User: The target is an ABM domain-containing protein from Gammaproteobacteria.

Target sequence: MGAMFTMIMVQSTFQLDPEKKDKVISLMKNMVRLCRQEHGCLSYEYYEGITDPYQVILLQEWENAECLQEHYQTDHMAIFLSKLGKYLDNPVSTRSYVSDETTTVDEHSSKQPTKETLKSGQTIH

Starting nanobody, numbered sequentially along the chain: QVQLVESGGGLVQPGGSLRLSCAASGRIFPYYIINWVRQPPGKGLEWVSGIYLIAGPTTYADSVEGRFTIIRDNDKKMVYLQMTSLKTEDTAVYYCARTQLGSDEFDYEGQGTQVTVSS

In silico complex, binder last:
């Protein structure tokens, strides 16, 4: 019961091959655009390490577990995973955390500008 | 961490069919690849097939391609290995194992399920 209504934060760490970084970053940028349009996505962004630009961390926040599960089953997730496998030589490390806060900032807390396509503006046609 | 439990092995005649099951439980992430690996009698582990746990492509060893099909059921959190045209050399203990995208290490915790192909 509580897990369905508790915000979930997921952290994934990627160690990129320098020769393949540009391809992976291109895939990641497309994922940021698509994932931010999903219902229940509170934030979604990739970050490079200041001292290691080939270490990239994905931080994402989802309104609840159901939203995260729906995210995992999207077509763009499947396409991303199939393309990403060609470019990674190091394991993706993933951890998840459940917030003990009951209220989250609205979806505009994302650092991406121009997030006008909130769930009320989404069209899947 | 995801936990994997395999089942469905048995005795079958050459040319027969069998479906193995792998139940996934626990925390599931999209970067998990579920693999079938097998250990024939007196031999080391041999990779058979792989599928992303949530979404993504399937892969097969040359020795089983066209005969085995790996299948995912996200609603039931199950992965299956549908085996057809079984041969005596398919006799092995089959394990369901996890890999993370980008790794070549297999993690498995089950005791495996025995498949025996003989007349």
């Amino acid at each position: 019961m509580g897990a369905m209504f508790t915000m979930i934060m997921v952290q994934s760490t990627f160690q990129l091959d320098p020769e393949k970084k540009d391809k992976v970053i291109s895939l990641m940028k497309n994922m940021v655009r698509l994932c931010r349009q999903e219902h229940g996505c509170l934030s979604y962004e990739y970050y490079e390490g200041i001292t290691d630009p080939y270490q990239v961390i994905l931080l994402q926040e989802w309104e609840n577990a159901e939203c995260l599960q729906e995210h995992y089953q999207t077509d763009h997730m499947a396409i991303f995973l199939s393309k990403l496998g060609k470019y990674l030589d190091n394991p993706v490390s993933t951890r998840s955390y459940v917030s003990d806060e009951t209220t989250t900032v609205d979806e505009h807390s994302s650092k991406q500008p121009t997030k006008e396509t909130l769930k009320s503006g989404q069209t899947i046609h | 961490q995801v936990q994997l439990v395999e089942s469905g092995g048995g005795l079958v005649q050459p040319g027969g069919s069998l479906r193995l099951s792998c139940a996934a439980s626990g925390r599931i992430f999209p970067y998990y690849i579920i693999n079938w690996v097998r250990q024939p009698p007196g031999k080391g582990l041999e990779w058979v097939s792989g599928i992303y746990l949530i979404a993504g492509p399937t892969t097969y060893a040359d020795s089983v391609e066209g005969r085995f099909t790996i299948i995912r059921d996200n609603d039931k959190k199950m992965v299956y290995l549908q085996m057809t045209s079984l041969k005596t050399e398919d006799t092995a203990v089959y394990y369901c194992a996890r890999t993370q995208l980008g790794s070549d290490e297999f993690d498995y915790e089950g005791q495996g399920t025995q498949v025996t192909v003989s007349s």

Reply: All structures and binding effects here are computed predictions that still need experimental testing.

User: Real talk, is Phe29Tyr with Gly56Val and Ser103Tyr bad news for binding?

Reply: Yes, predicted binding suffers. Originally, binder Phe29 rests against target Thr94, Arg95 and Ser96, Gly56 grazes target Ala78, and Ser103 meets target Pro91. The candidate has no reliable pose, so the cause is unclear. The starting design remains the current lead.

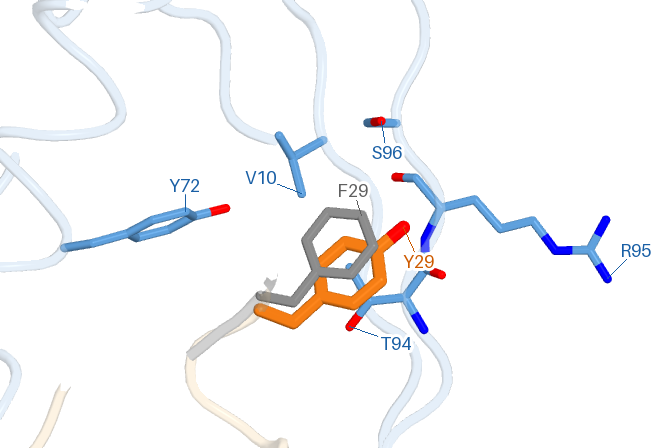
Phe29Tyr on the earlier pose, with the old side chain gray, the new one orange, and target residues including Thr94, Arg95 and Ser96 blue. Dashes in these pictures mark polar contacts in a single prediction; some don't hold up in repeat predictions, and the text doesn't count them.

User: Claim: a candidate with Phe29Tyr, Phe106Leu and Asp107Glu binds about as well as the current lead. True or false?

Reply: False; it is predicted to bind better, and becomes the current lead. In a shifted pose, Tyr29 keeps target Thr94 and hydrogen-bonds to Ser96. Binder positions 106 and 107 previously lacked steady partners; now Leu106 meets target Leu118 and forms a backbone hydrogen bond with Glu116, while Glu107 makes a salt bridge to target Lys115. Any of these could contribute.

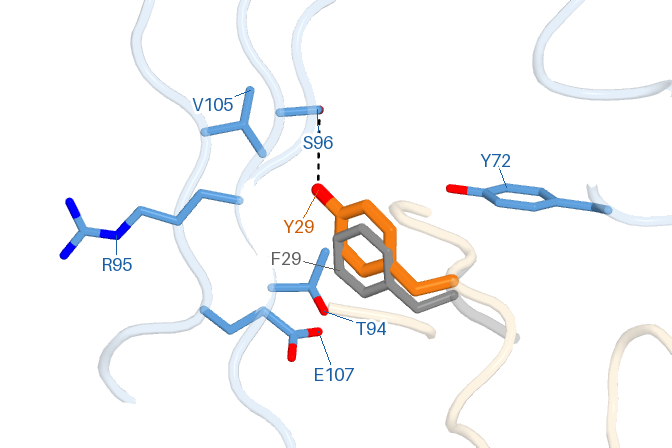
Phe29Tyr on the new pose, with target Thr94, Arg95 and Ser96.

User: Is Gln100Tyr an upgrade?

Reply: No, a predicted downgrade. Gln100 lies against target Pro91, and the tyrosine candidate cannot be placed confidently. A rigid ring may fit this loop less easily than flexible glutamine.

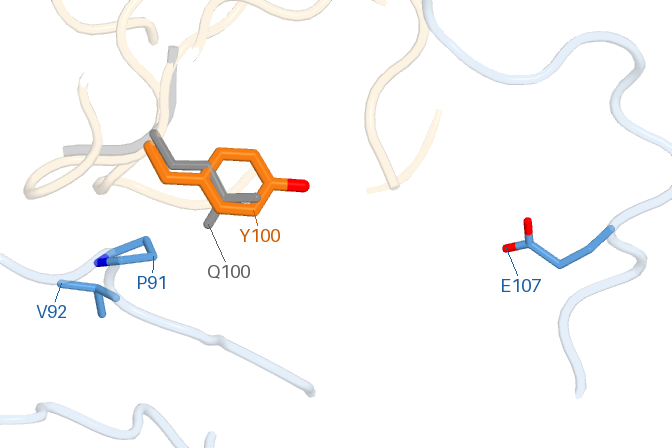
Gln100Tyr with target Pro91 and Val92.

User: Will Tyr29Phe with Tyr31Gly let the binder engage the target more strongly?

Reply: No, far less strongly in the predictions, with no dependable pose. Tyr29, which hydrogen-bonds to target Ser96, loses its hydroxyl. Tyr31 loses the whole side chain that covers target Phe14, Leu81 and Val92. Uncovering that hydrophobic patch is plausibly the greater cost.

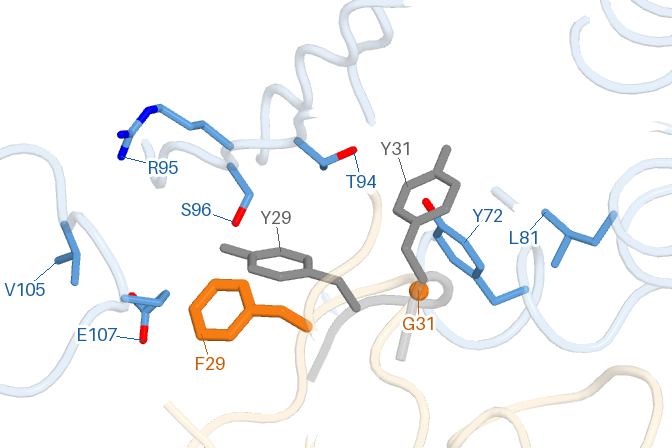
Tyr29Phe and Tyr31Gly with target Leu81, Thr94 and Ser96.

User: Real talk, is Gly102Ile bad news?

Reply: Yes, computed binding suffers badly. Gly102 shares a backbone hydrogen bond with target Asn90. No trustworthy pose emerges with isoleucine, whose branched side chain may prevent such a close approach.

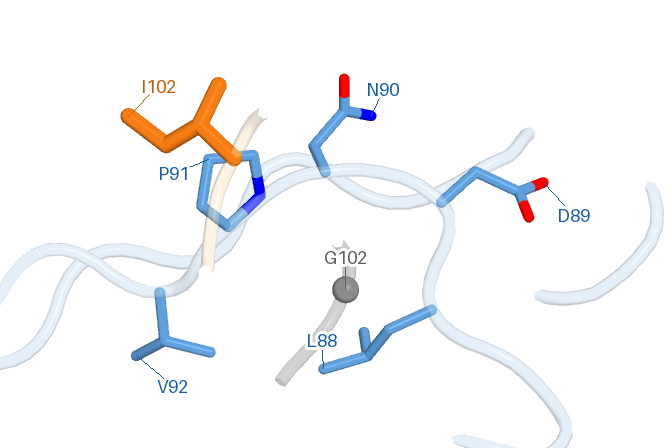
Gly102Ile on the earlier pose, with target residues Leu88 through Val92.

User: Claim: the Pro30Ile candidate and the current lead bind about equally. True or false?

Reply: False; it is expected to bind worse. Pro30 contacts target Tyr72 and Leu81, whereas isoleucine contacts Tyr72 and Met77. Binder Tyr31 gains target Ser12, but binder Ala55 loses target Ala78. Proline's ring may hold the loop in a shape that hydrophobic bulk alone cannot.

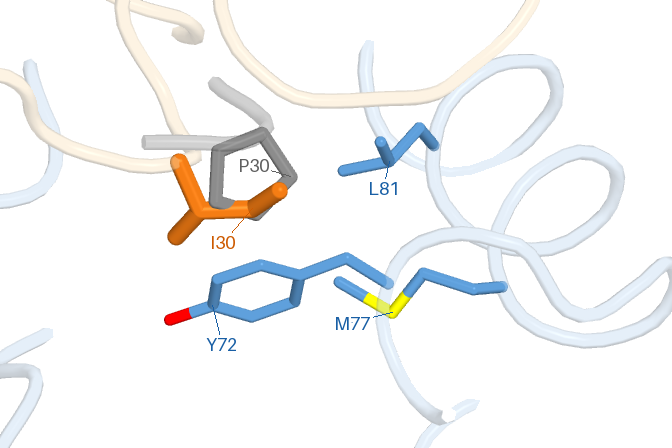
Pro30Ile with target Tyr72, Met77 and Leu81.

User: Is Tyr29Asp with Asp104Lys an upgrade?

Reply: Yes, a predicted upgrade, and both carry forward. Asp29 gives up the hydrogen bond to target Ser96 and only brushes Thr94. Binder position 104 trades faint contact around target Thr117 for faint contact with Asp89. Neither explains the gain directly. It may come from the shifted pose, where binder Pro30 reaches target Met77, Ala55 meets target Gln73, and Gln100 hydrogen-bonds to the backbone of target Val92.

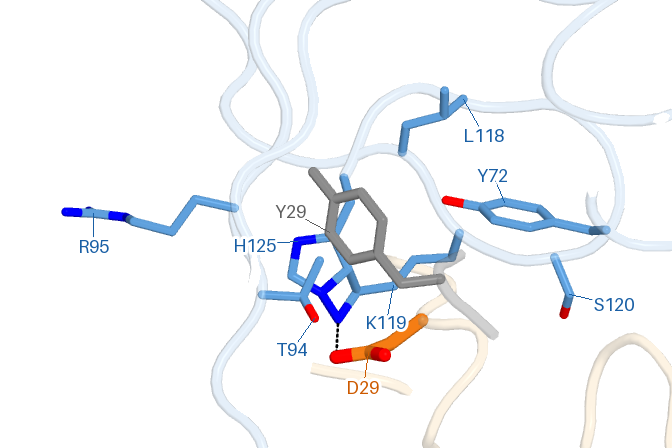
Tyr29Asp with target Tyr72, Thr94 and Arg95.

User: Will Pro30Ile, Ile54Val and Leu101Phe together make the binder engage more strongly?

Reply: No, much less strongly, as modelled. Pro30 and Ile54 both lean on target Tyr72, while Leu101 nestles against target Leu84 and Leu88. Phenylalanine might crowd that spot, but with three replacements and no reliable pose, none can be singled out.

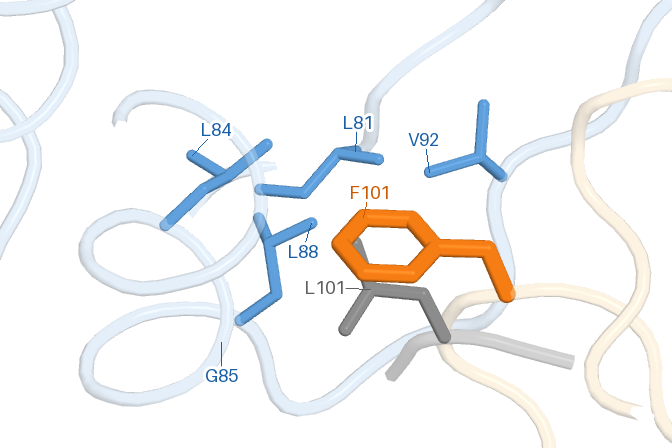
Leu101Phe with target Leu84, Leu88 and Val92.

User: Is Tyr31Leu with Ile54Val and Leu106Phe bad news for binding?

Reply: Yes, predicted binding suffers. Leu31 keeps target Val92 but loses Phe14 and Leu81, the likeliest cost. Val54 still reaches target Tyr72, and binder position 106 has no steady partner before or after.

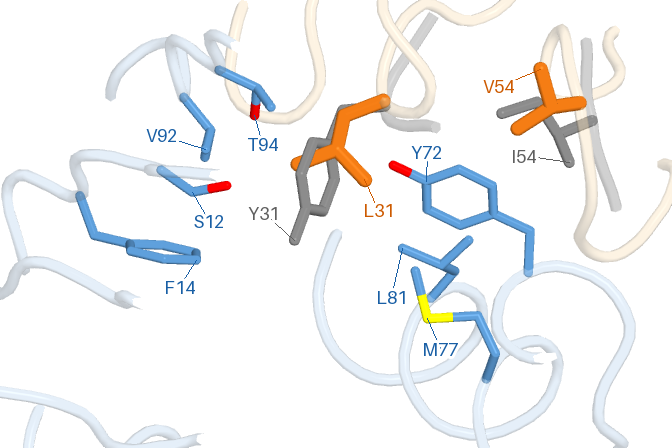
Tyr31Leu and Ile54Val with target Phe14, Tyr72, Leu81 and Val92.

User: Claim: combining Tyr31Ile, Pro57Ala and Ser103Val leaves binding about equal. True or false?

Reply: False; computed binding is far worse, and the pose is uncertain. The replacements alter Tyr31 on its hydrophobic patch, Pro57 against target Ser82, and Ser103, which just skims target Pro91. Their individual effects cannot be separated.

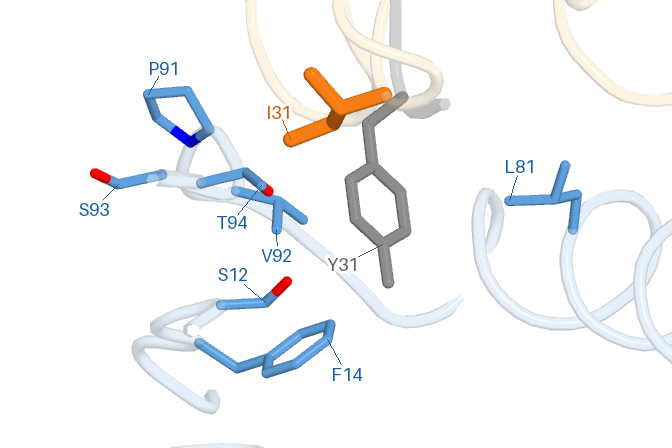
Tyr31Ile on the earlier pose, with target Phe14, Leu81 and Val92.

User: Is Tyr31Leu alone an upgrade?

Reply: No, a large predicted downgrade. The pose shifts, and tyrosine's snug fit against target Phe14, Leu81 and Val92 gives way to glancing contacts. Leucine is hydrophobic too, so the patch seems to need the ring's reach and flat face. The contacts don't explain why Tyr31Leu costs less alongside Ile54Val and Leu106Phe.

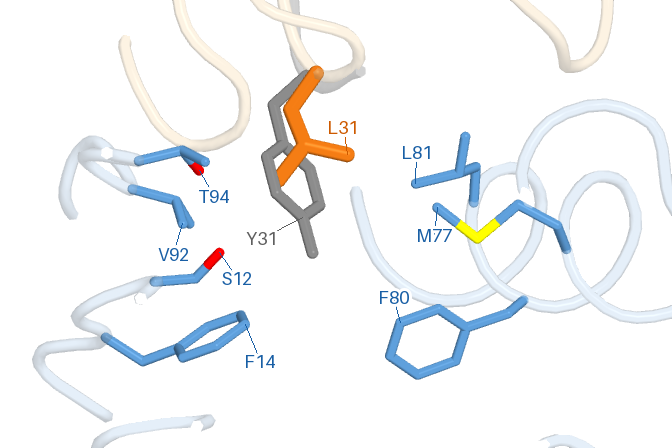
Tyr31Leu with target Phe14, Met77, Leu81 and Val92.

User: Will Pro30Lys with Tyr31Val let the binder engage more strongly?

Reply: No, it is predicted to engage far less strongly, with no convincing pose. Lysine brings a charge where proline meets target Tyr72 and Met77, and valine is probably too short to span the patch beneath binder Tyr31. Either could hurt.

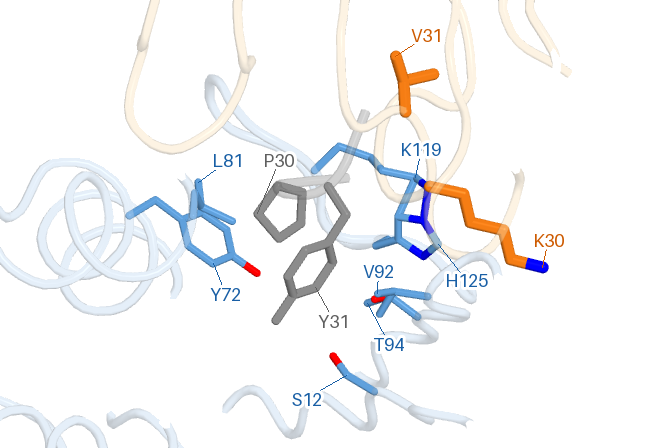
Pro30Lys and Tyr31Val on the earlier pose, with target Tyr72, Leu81 and Val92.

User: Real talk, is Gly26Asn bad news?

Reply: No, good news: predicted binding rises, making this the current lead. Neither residue touches the target steadily. Elsewhere, binder Pro57 gains target Ala78, and binder Gln100 loses its packing against target Val92. An indirect effect on loop shape is possible, but the contacts offer no clear explanation.

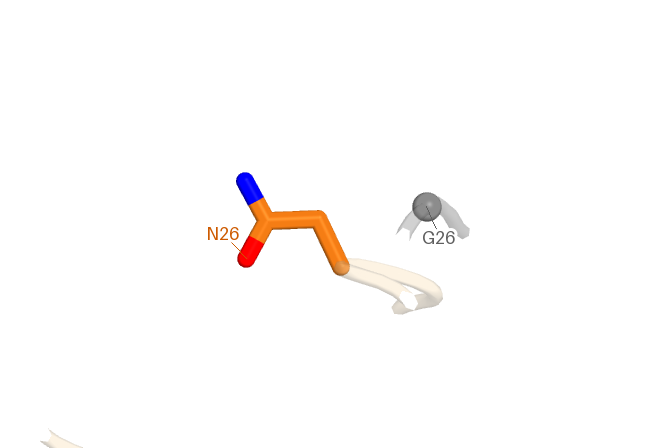
Gly26Asn, with no target residue close enough to draw.

User: Claim: a candidate with Ile54His, Leu101Trp and Gly102Tyr roughly matches the current lead. True or false?

Reply: False; modelled binding is much worse, with no credible placement. Ile54 sits against target Tyr72, Leu101 against target Leu84, Gly85 and Leu88, and Gly102 now only skirts the target loop around Asn90. Two large neighbouring rings may overcrowd that region, though the more polar histidine could also contribute.

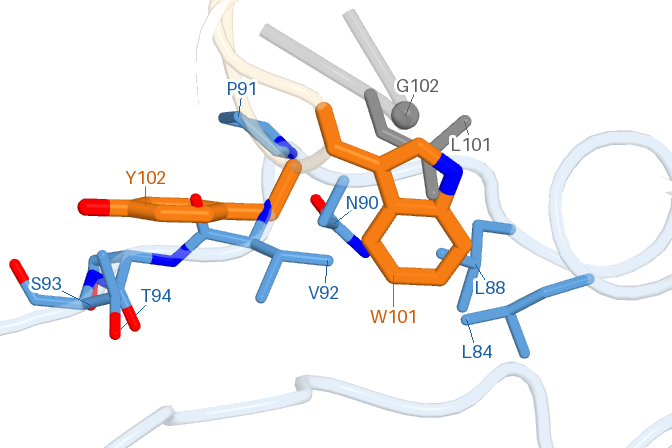
Leu101Trp and Gly102Tyr on the earlier pose, with target Leu84, Leu88 and Asn90.

User: Is Leu101Gln an upgrade?

Reply: No, a computed downgrade. Glutamine keeps target Leu84 and hydrogen-bonds to the backbone of Leu81, but loses Gly85, Leu88 and the backbone bond with Val92. The new polar contact apparently cannot repay those losses.

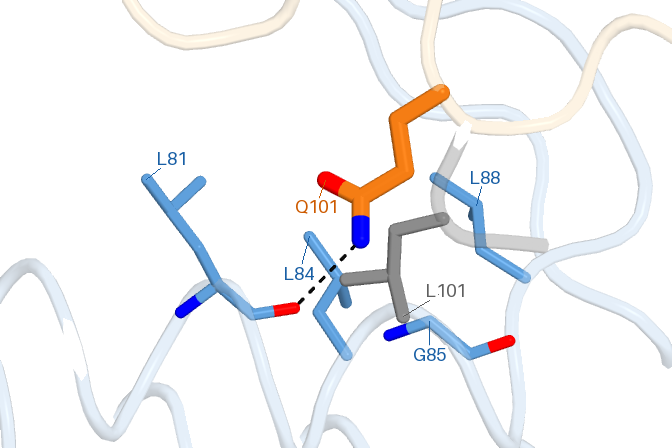
Leu101Gln with target Leu81, Leu84, Gly85 and Leu88.

User: Will Ser103Gly let the binder engage more strongly?

Reply: No, about as strongly by prediction, so the current lead keeps serine. Serine only grazes target Pro91, and glycine lightly touches Asn90 and Pro91, suggesting this side chain contributes little.

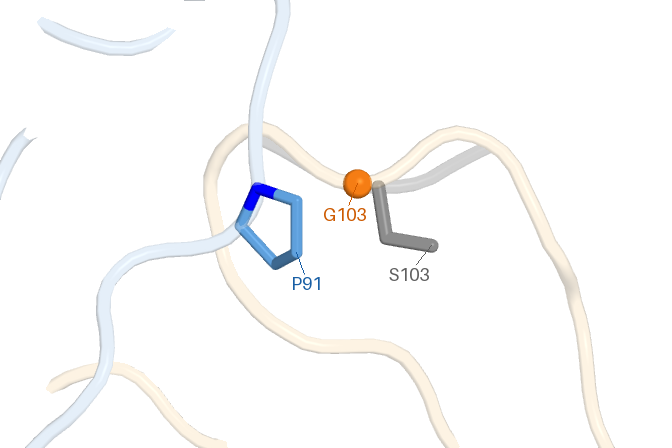
Ser103Gly with target Pro91.

User: Is Tyr31Lys with Pro57Ala bad news for binding?

Reply: Yes, expected binding drops sharply, and the pose is unresolved. Charged, flexible lysine seems a poor substitute for a ring on target Phe14, Leu81 and Val92. Alanine may also weaken proline's contacts with target Ala78 and Ser82.

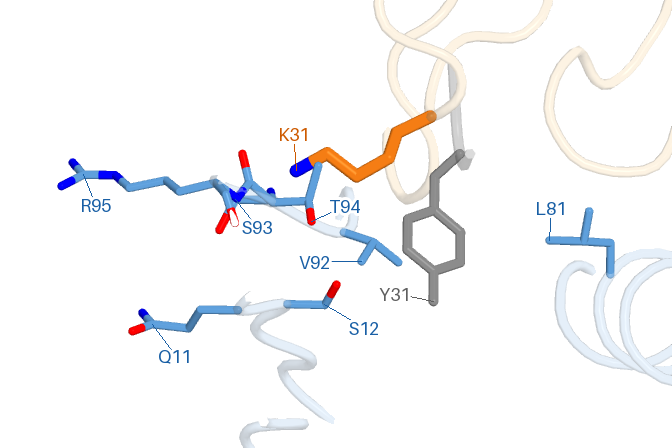
Tyr31Lys on the earlier pose, with target Ser12, Leu81 and Val92.

User: Which design ranks best overall, and what does this target want?

Reply: The best is the current lead, carrying Gly26Asn, Phe29Asp, Asp104Lys, Phe106Leu and Asp107Glu. Its predicted binding is far better than the starting design's, with moderate confidence in the interface.

Final sequence: QVQLVESGGGLVQPGGSLRLSCAASNRIDPYYIINWVRQPPGKGLEWVSGIYLIAGPTTYADSVEGRFTIIRDNDKKMVYLQMTSLKTEDTAVYYCARTQLGSKELEYEGQGTQVTVSS

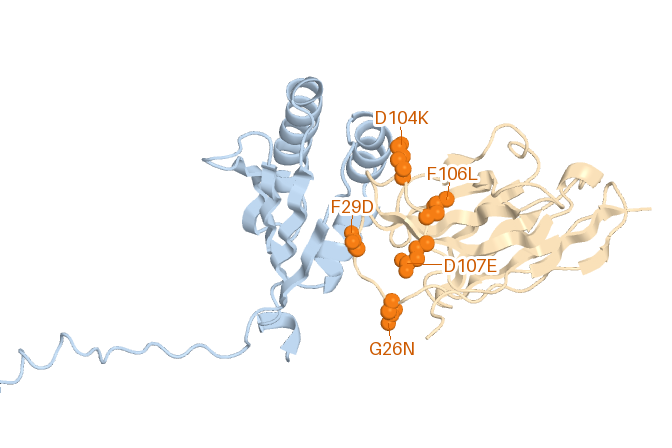
The whole final complex, with the target pale blue, the binder pale orange, and side chains that differ from the start as orange spheres.

The predictions favor a closely fitted, largely hydrophobic interface. Binder position 31 suits aromatic tyrosine over target Phe14, Leu81 and Val92. Position 101 suits leucine against target Leu84, Gly85 and Leu88, with its backbone bonded to Val92. Beside it, glutamine at 100 lies on target Pro91 and also hydrogen-bonds to Val92's backbone, while glycine is favored at 102. Along the target's helices, binder Pro30 is preferred against target Tyr72 and Met77, with further contacts from binder Tyr52, Ile54, Ala55 and Pro57.

The predictions argue against smaller or charged residues at binder position 31, a polar residue at 101, added bulk at 100 through 102, and replacing Pro30, although some of that evidence comes from combined replacements. They favor preserving this core and varying its periphery, where all the retained replacements lie.